# A minibinder against SlyA, mutation by mutation

A tryptophan projects from a helix of the SlyA protein, offering a broad aromatic face to any partner that can lie against it. Beyond it runs a largely helical surface where hydrophobic side chains mingle with lysine, arginine and glutamate. The binder studied here is a 94-residue minibinder with three helices.

Target sequence: MNTLLADEGISYRQMQVLAWLAMEGDQSQADLSRCMGVEPPTVVSVIDRMERDGLIERKACPDDRRKRIISPTERALPVWERIIGCAKRINQRATKGLTKSEIATLRSLLERVHTNLEGD

Starting binder: SLPRFPNPYAPFFFPIGAGEGAALAALARALRRAISALSFLASVDEDSSDEDIRRERRRRRREALRNIRYIIRFLEFGEALDAADEEAEEERRR

This is the structural model for those sequences.
Amino acid sequence: MNTLLADEGISYRQMQVLAWLAMEGDQSQADLSRCMGVEPPTVVSVIDRMERDGLIERKACPDDRRKRIISPTERALPVWERIIGCAKRINQRATKGLTKSEIATLRSLLERVHTNLEGD
Amino acid sequence: SLPRFPNPYAPFFFPIGAGEGAALAALARALRRAISALSFLASVDEDSSDEDIRRERRRRRREALRNIRYIIRFLEFGEALDAADEEAEEERRR
């Protein structure tokens, strides 16, 4: 995936790395590959680029010296906050005028339809 | 450390990286395709003897499943964002 966020100059894959680090904490490259559903060479390439740009750093794993743990840097925080802001704006625009109750009902109805279609 | 992102599924199927306009267009496309597929499925017999119709029903069923799943995850993502905001607001008040 070679798409970039216009304002931040990061790719979709780089955004996914930050998202997983924000949600799960520091992780190995193998963990990120599994979580992101991409091949290890692809993850290595993405991580190398992010390290070059100062967004992440590699650290030795205390429990397994053969592992490298990926951690976000201080520079990554404002980038992540802009990603979150973008996500909020997209969601707010798409569901404008709908109440939380209406959204929950819509999701529940769609889940029922999905289950019915899967069942046969 | 980064602020917590509340739903681990959101970054994988939500095209935030392509920009706000592209993300909204993808959702609109998913909605349109899901509605079209469901309308077709409602208009024809499940057990039609016409092989071309049966083949098209299977195609439309798969299309509906993919697009409905996309929409469900988008809605889950929005709910997770609201929950994270509420949690953060409560922590500031403590």

All structures and binding effects described here come from computation, not experiment.

At the outset, the binder's N-terminal loop lies against the tryptophan, target W80. Binder helix 1 meets the region around target Y12 and W20, helix 2 crosses target I90, and helix 3 follows the target from A87 to its C-terminus. Mutations are always in the binder, and each variant is compared with the working design, initially the starting sequence.

## 1. F13N

F13N is predicted to be neutral. In this pose, the phenylalanine in binder helix 1 only grazes target Y12, and asparagine does the same. The ring apparently has little interface to lose here. The working design keeps F13.

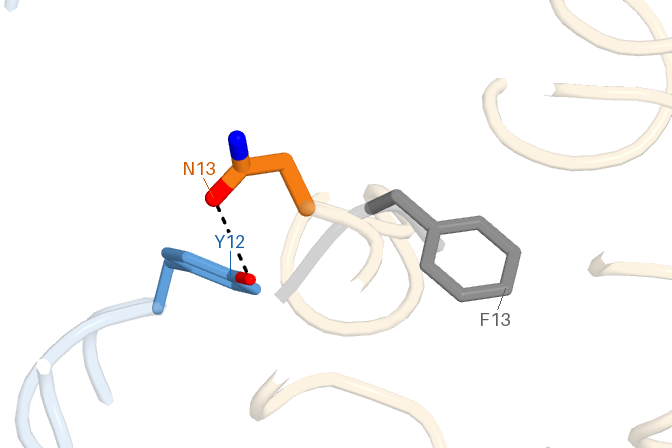
F13N beside target Y12, with the old side chain in gray, the new one in orange and target residues in blue. In every panel, a dashed line is a polar contact in that particular model; some don't hold up in repeat predictions, and the text doesn't count them.

## 2. F12M

F12M makes no appreciable difference in silico. Methionine preserves helix 1's backbone hydrogen bond to target Y12 but gives up the ring's contacts with target W20 and C35. Binder I16 also leaves target C86 and A87. The contacts do not explain why these losses are tolerated. F12 stays.

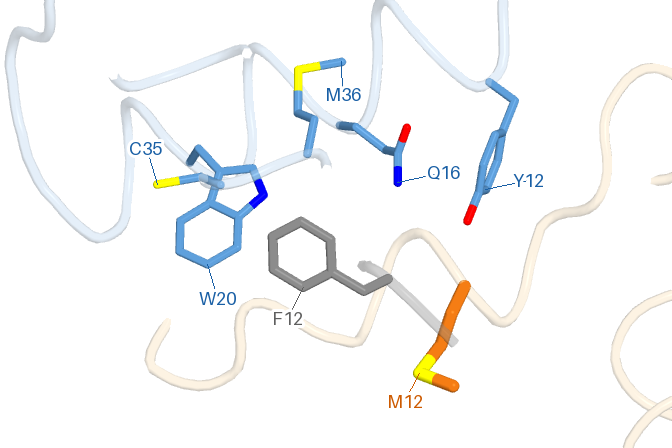
F12M among target Y12, Q16, W20, C35 and M36.

## 3. P8K

P8K outperforms the working design in silico and is carried forward. The proline in helix 1 rests against target W20 and M23, whereas lysine has no lasting partner. The gains lie nearby: binder N7 meets target M23 and hydrogen-bonds to target E24, while binder P3 reaches target I84. Removing proline's backbone constraint may let this segment settle differently, making the benefit indirect.

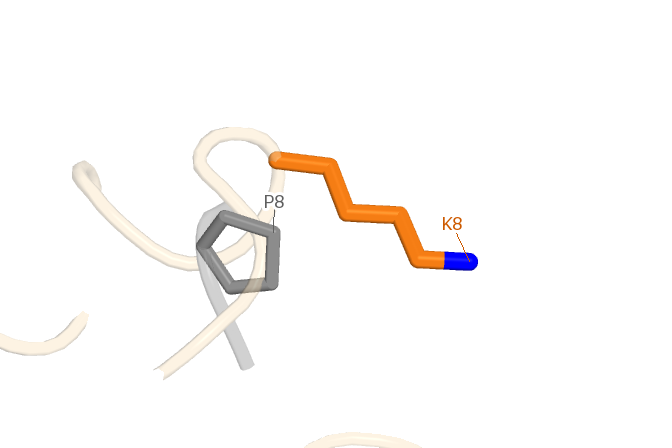
P8K, with the old binder superposed on the new pose and no target residue near enough to draw.

## 4. V44T

V44T is expected neither to help nor to hurt. It substitutes a hydroxyl for a methyl in a binder loop where neither residue engages the target. Elsewhere, binder F14 trades target M15 for target M23. The mutation is not kept.

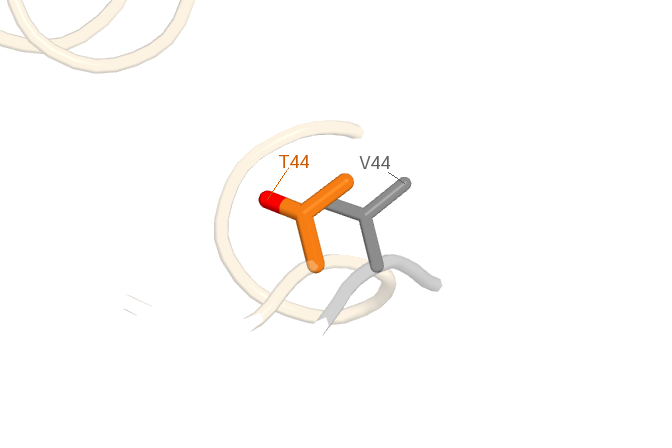
V44T, with no target residue within drawing range.

## 5. L65M

The prediction for L65M is neutral. Both side chains reach from helix 3 to target H114, L117 and E118, suggesting that this patch accepts either a branched or a flexible hydrophobe. Binder R61 gains contact with target L117 but loses a hydrogen bond to the target E118 backbone, and binder D82 pairs with target K88. Leucine remains.

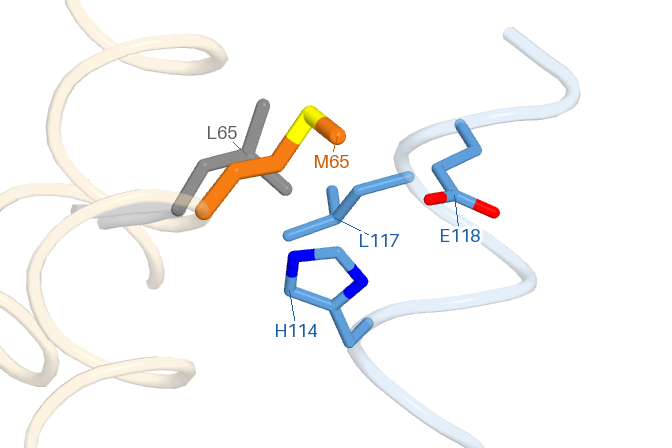
L65M against target H114, L117 and E118.

## 6. L24V and E79F

Together, L24V and E79F perform on a par with the working design in silico. In helix 2, the shorter valine retains target R93 but loses target I90 and A94. In helix 3, phenylalanine exchanges the glutamate's salt bridge with target R107 for nonpolar contact with target I103 and A104. A gain could be masking a loss, but the pair cannot be separated. Neither is adopted.

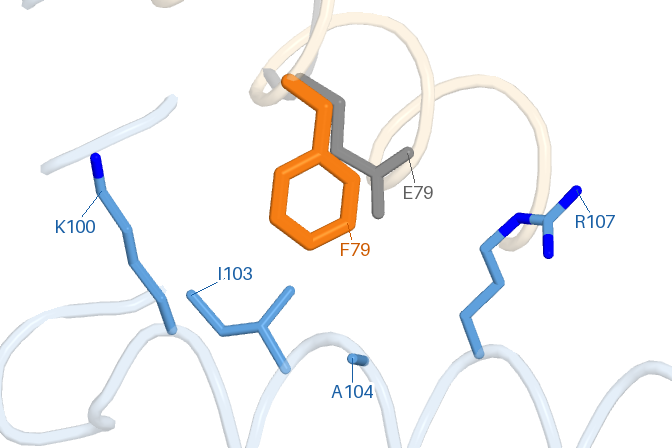
E79F near target K100, I103, A104 and R107.

## 7. E20V

E20V leaves predicted binding essentially unchanged. The glutamate in helix 2 forms salt bridges with target R89 and R93 and leans on target I90; valine keeps only the I90 contact. Exposed ion pairs compete with water, which may explain their small net value here. The working design retains E20.

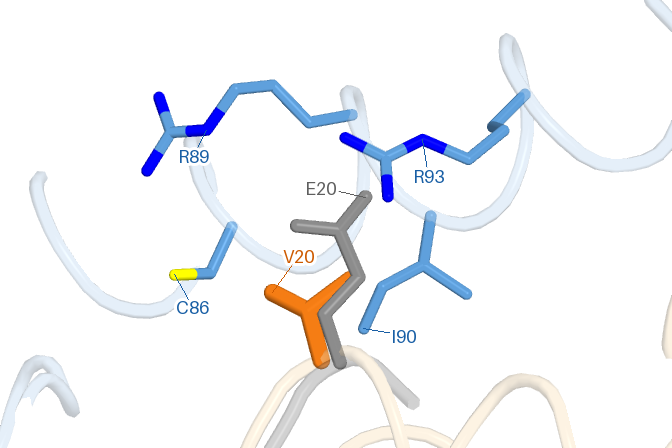
E20V facing target C86, R89, I90 and R93.

## 8. E76D

E76D is predicted to be neutral. Glutamate in helix 3 touches target R107 but sits near the like charge of target E111. The shorter aspartate avoids that encounter and forms a salt bridge with R107, while binder E79 loses its own bridge to it. The arginine seems merely to change partners, and the mutation is set aside.

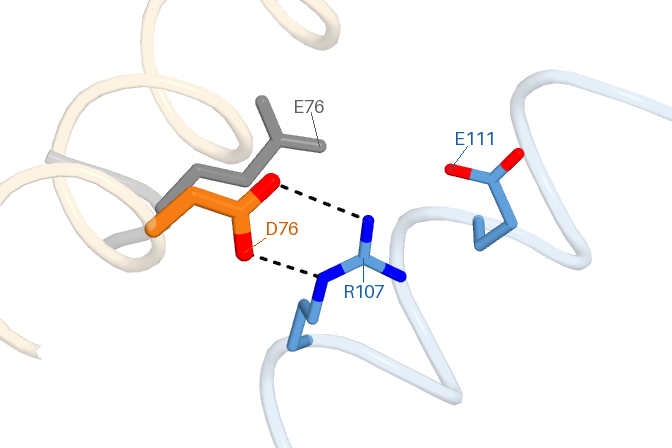
E76D beside target R107 and E111.

## 9. F5N and D85A

The combination of F5N and D85A underperforms in silico. In the N-terminal loop, phenylalanine contacts target I84, whereas asparagine lies against target W80. In helix 3, alanine forfeits the aspartate's salt bridge with target K88. Other nonpolar contacts also lapse, including binder P3 with target I84 and binder F13 with target W80. A polar amide may suit this hydrophobic patch poorly, though the lost charge could also be responsible. Both mutations are dropped.

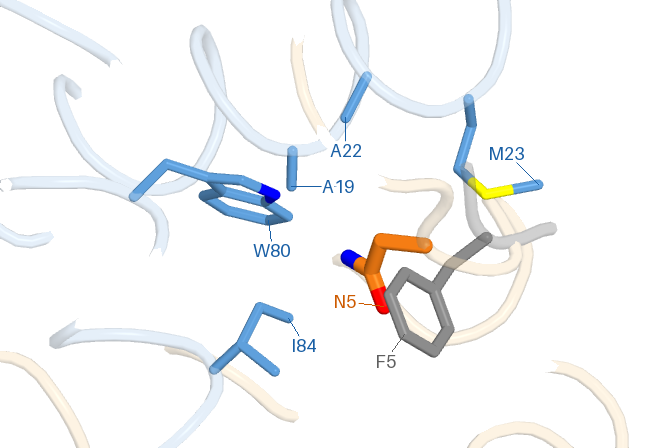
F5N near target A19, A22, M23, W80 and I84.

## 10. F5K and I72Y

F5K with I72Y is predicted to be strongly deleterious. Lysine contacts target A22 instead of I84, binder P3 leaves target W80 and I84, and binder N7 loses its hydrogen bond to target E24. In helix 3, tyrosine keeps the isoleucine's contacts with target R107 and E111 but misses target L110. A charge beside a nonpolar patch and a ring too bulky for an aliphatic site are both plausible causes. The working design takes neither mutation.

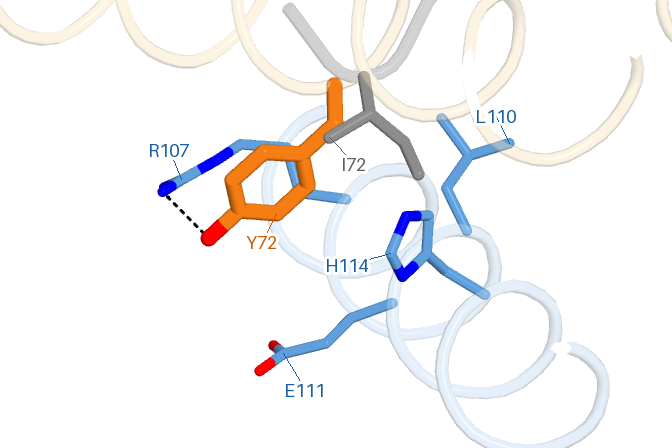
I72Y beside target R107, L110, E111 and H114.

## 11. L38I and R61Q

Pairing L38I with R61Q has no clear predicted effect. Leucine in helix 2 brushes target V113 and L117, and isoleucine brushes only V113. In helix 3, arginine hydrogen-bonds to the backbone of target L117 and E118, while glutamine retains the bond to L117. A neutral donor seems adequate at this edge, at least in this combination. Neither change is retained.

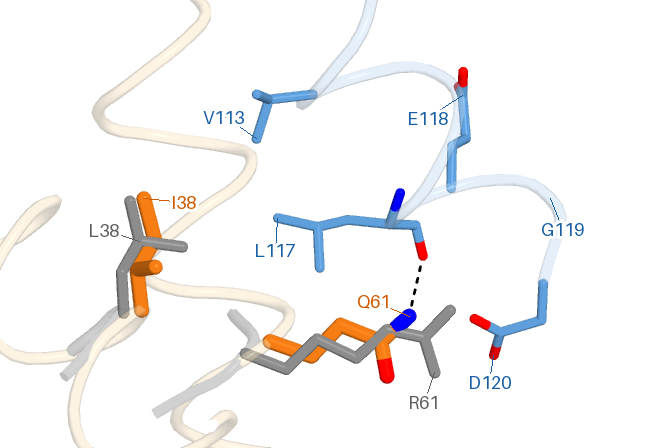
R61Q and L38I near target V113, L117, E118, G119 and D120.

## 12. E20L

E20L matches the working design in silico. Like valine, leucine stays against target I90 and abandons the salt bridges with target R89 and R93. Its extra bulk recruits no further partner, although binder R4 now touches target A22. E20 is left in place.

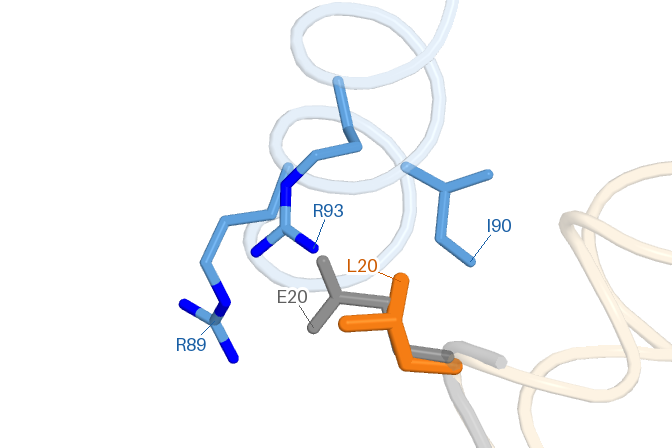
E20L alongside target R89, I90 and R93.

## 13. E20Q

For E20Q, the predicted effect is again neutral. Glutamine keeps the size of glutamate and its contact with target I90, but cannot form the salt bridges. Together with valine and leucine, it suggests that charge is dispensable here. Reaching I90 is common to all of them, though its importance remains untested. The working design is unchanged.

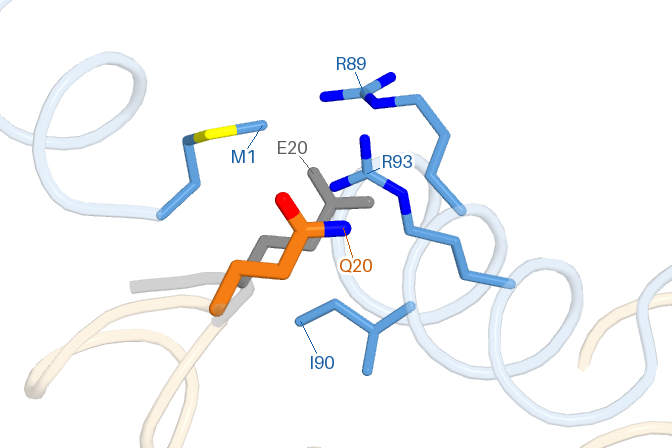
E20Q with target M1, R89, I90 and R93.

## 14. G17L and S36R

G17L together with S36R is predicted to be beneficial, and both enter the working design. Glycine in helix 1 only skims target M1, N2 and L5. Leucine nestles against target Y12 and M15, and its backbone hydrogen-bonds to that of target L4. Position 36, in helix 2, engages the target as neither serine nor arginine.

The N-terminal loop also rearranges: binder P3 releases target W80 and I84, while binder L2 gains target L18, and binder R4 and F5 hydrogen-bond to the backbone of target M23 and A22, respectively. Leucine filling vacant nonpolar space is a plausible explanation, but an indirect contribution from arginine cannot be excluded.

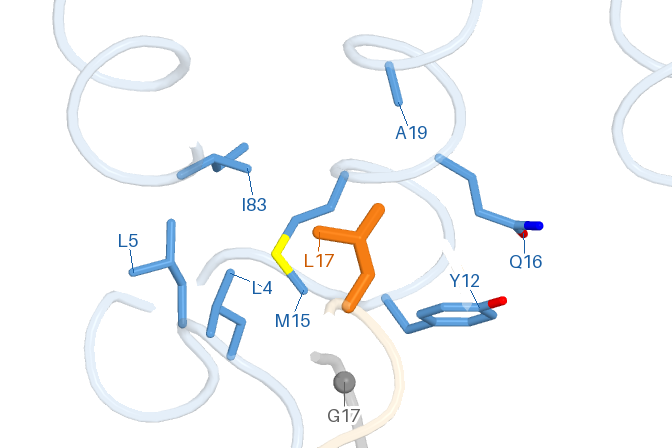
G17L among target L4, L5, Y12, M15, Q16, A19 and I83.

## 15. A18S and R69Y

A18S combined with R69Y is expected to hurt binding. Alanine in helix 1 sits against target Y12, while the more polar serine makes only glancing contact with Y12 and target residues N2 to L4. In helix 3, arginine lies along target H114, which tyrosine scarcely reaches. The salt bridge from binder R61 to target D120 also disappears. Both mutated sites seem to fit more loosely, and either could account for the decline. The pair is discarded.

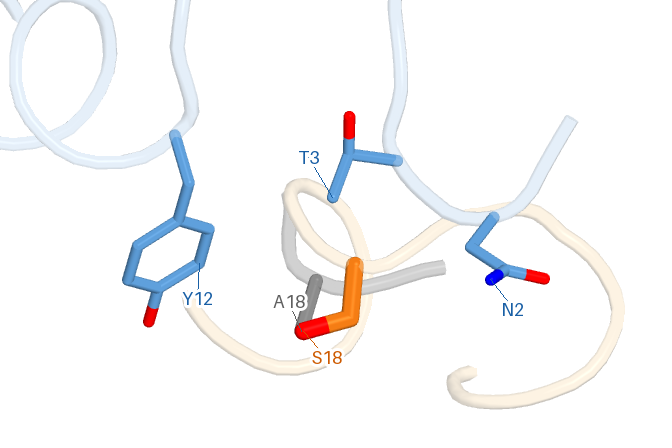
A18S next to target N2, T3 and Y12.

## 16. L81H

L81H is expected to help binding and joins the working design. Leucine in helix 3 touches target A87, K88 and N91, whereas histidine touches only K88. Nearby, the backbone of binder F74 gains a hydrogen bond to target N91 and binder L75 reaches target I103, although binder I16 loses target I90 and binder F13 loses target M23. A more polar side chain may let helix 3 seat better beside the lysine, but the contacts alone do not establish the cause.

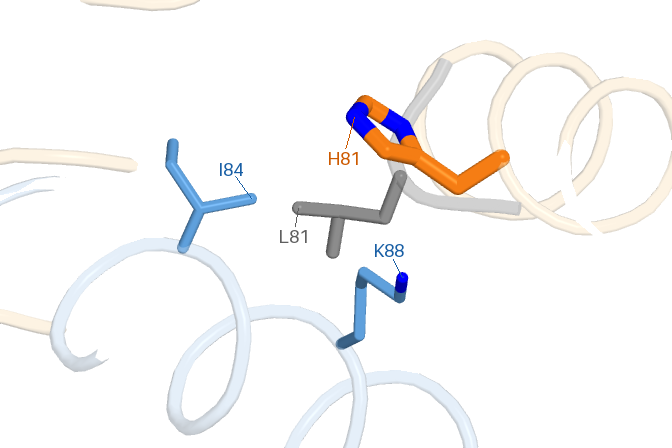
L81H near target I84 and K88, with the old binder superposed on the new pose.

## 17. E46R

In silico, E46R proves neutral. The glutamate, in a binder loop, lies near the like-charged target D120, and arginine turns that encounter into a salt bridge. D120 ends the target chain and is probably mobile and well hydrated, which would make the pairing worth little. E46 stays.

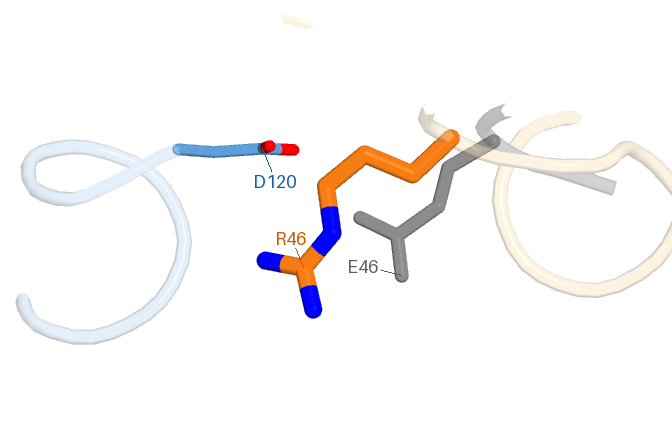
E46R opposite target D120.

## 18. F5L

F5L is predicted to be neutral. Leucine keeps the loop's backbone hydrogen bond with target A22 and its contacts with target M23 and W80, but loses side-chain contact with A22 and I84. Binder P3 returns to W80. Set beside the asparagine and lysine variants, this suggests that hydrophobicity matters more than aromaticity, although those variants carry other mutations and have an earlier parent. F5 is retained.

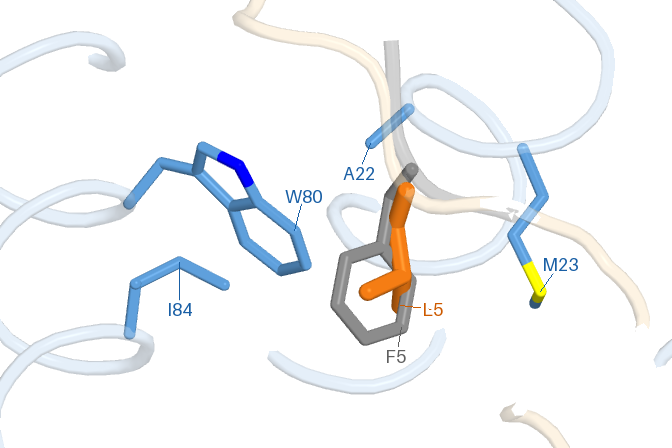
F5L against target A22, M23, W80 and I84.

## 19. A10S

A10S neither outperforms nor underperforms the working design in silico. Both small residues in helix 1 touch target M23, and the added hydroxyl finds no hydrogen-bond partner on the target. The site appears to tolerate either, and alanine is kept.

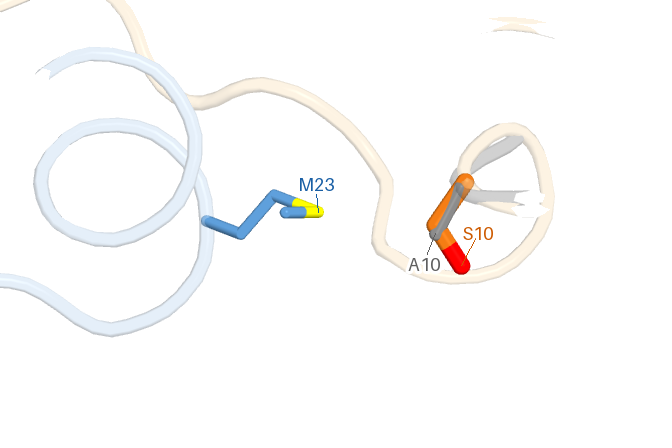
A10S beside target M23.

## The resulting design

The best design overall carries P8K, G17L, S36R and L81H. It far outperforms the starting binder in silico, and its interface is predicted with confidence.

Final binder: SLPRFPNKYAPFFFPILAGEGAALAALARALRRAIRALSFLASVDEDSSDEDIRRERRRRRREALRNIRYIIRFLEFGEAHDAADEEAEEERRR

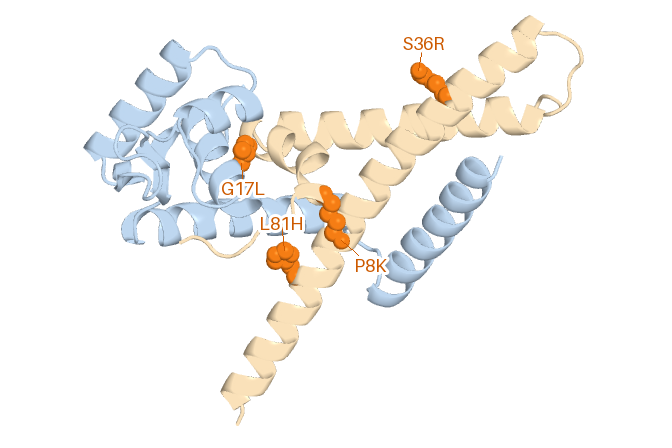
The final complex, with the target in pale blue, the binder in pale orange and side chains that differ from the start as orange spheres.

## What SlyA asks of a binder

The predictions favor nonpolar coverage of the surface around target W80. Binder L2, F5 and F13 surround the tryptophan, while binder F14 covers target A19, W20 and M23. Position 5 accepts phenylalanine or leucine. F13 is much more engaged in the final pose than at the start, so its early tolerance of asparagine may no longer hold. At target Y12 and M15, the favored arrangement has binder L17, which arrives together with R36, and a small A18.

Along helix 3, the modelled interface rests on aliphatic side chains at binder positions 65, 68, 71, 72 and 75, which cover target I103, L106, L110, H114 and L117. Position 65 accepts leucine or methionine. Binder F74 and F77 meet target N91, and binder R69 bonds to target E111 and H114. Several of these positions are never varied, so their roles are inferred from structure alone. Histidine is favored over leucine at binder position 81, and lysine over proline at position 8, both apparently through neighboring contacts.

The predictions give little reward for adjusting peripheral charges at binder positions 20, 46 and 76. They caution against a polar or charged residue at position 5, removal of the acid at 85, serine at 18 and tyrosine at 69 or 72, though each of these warnings comes from a paired mutation.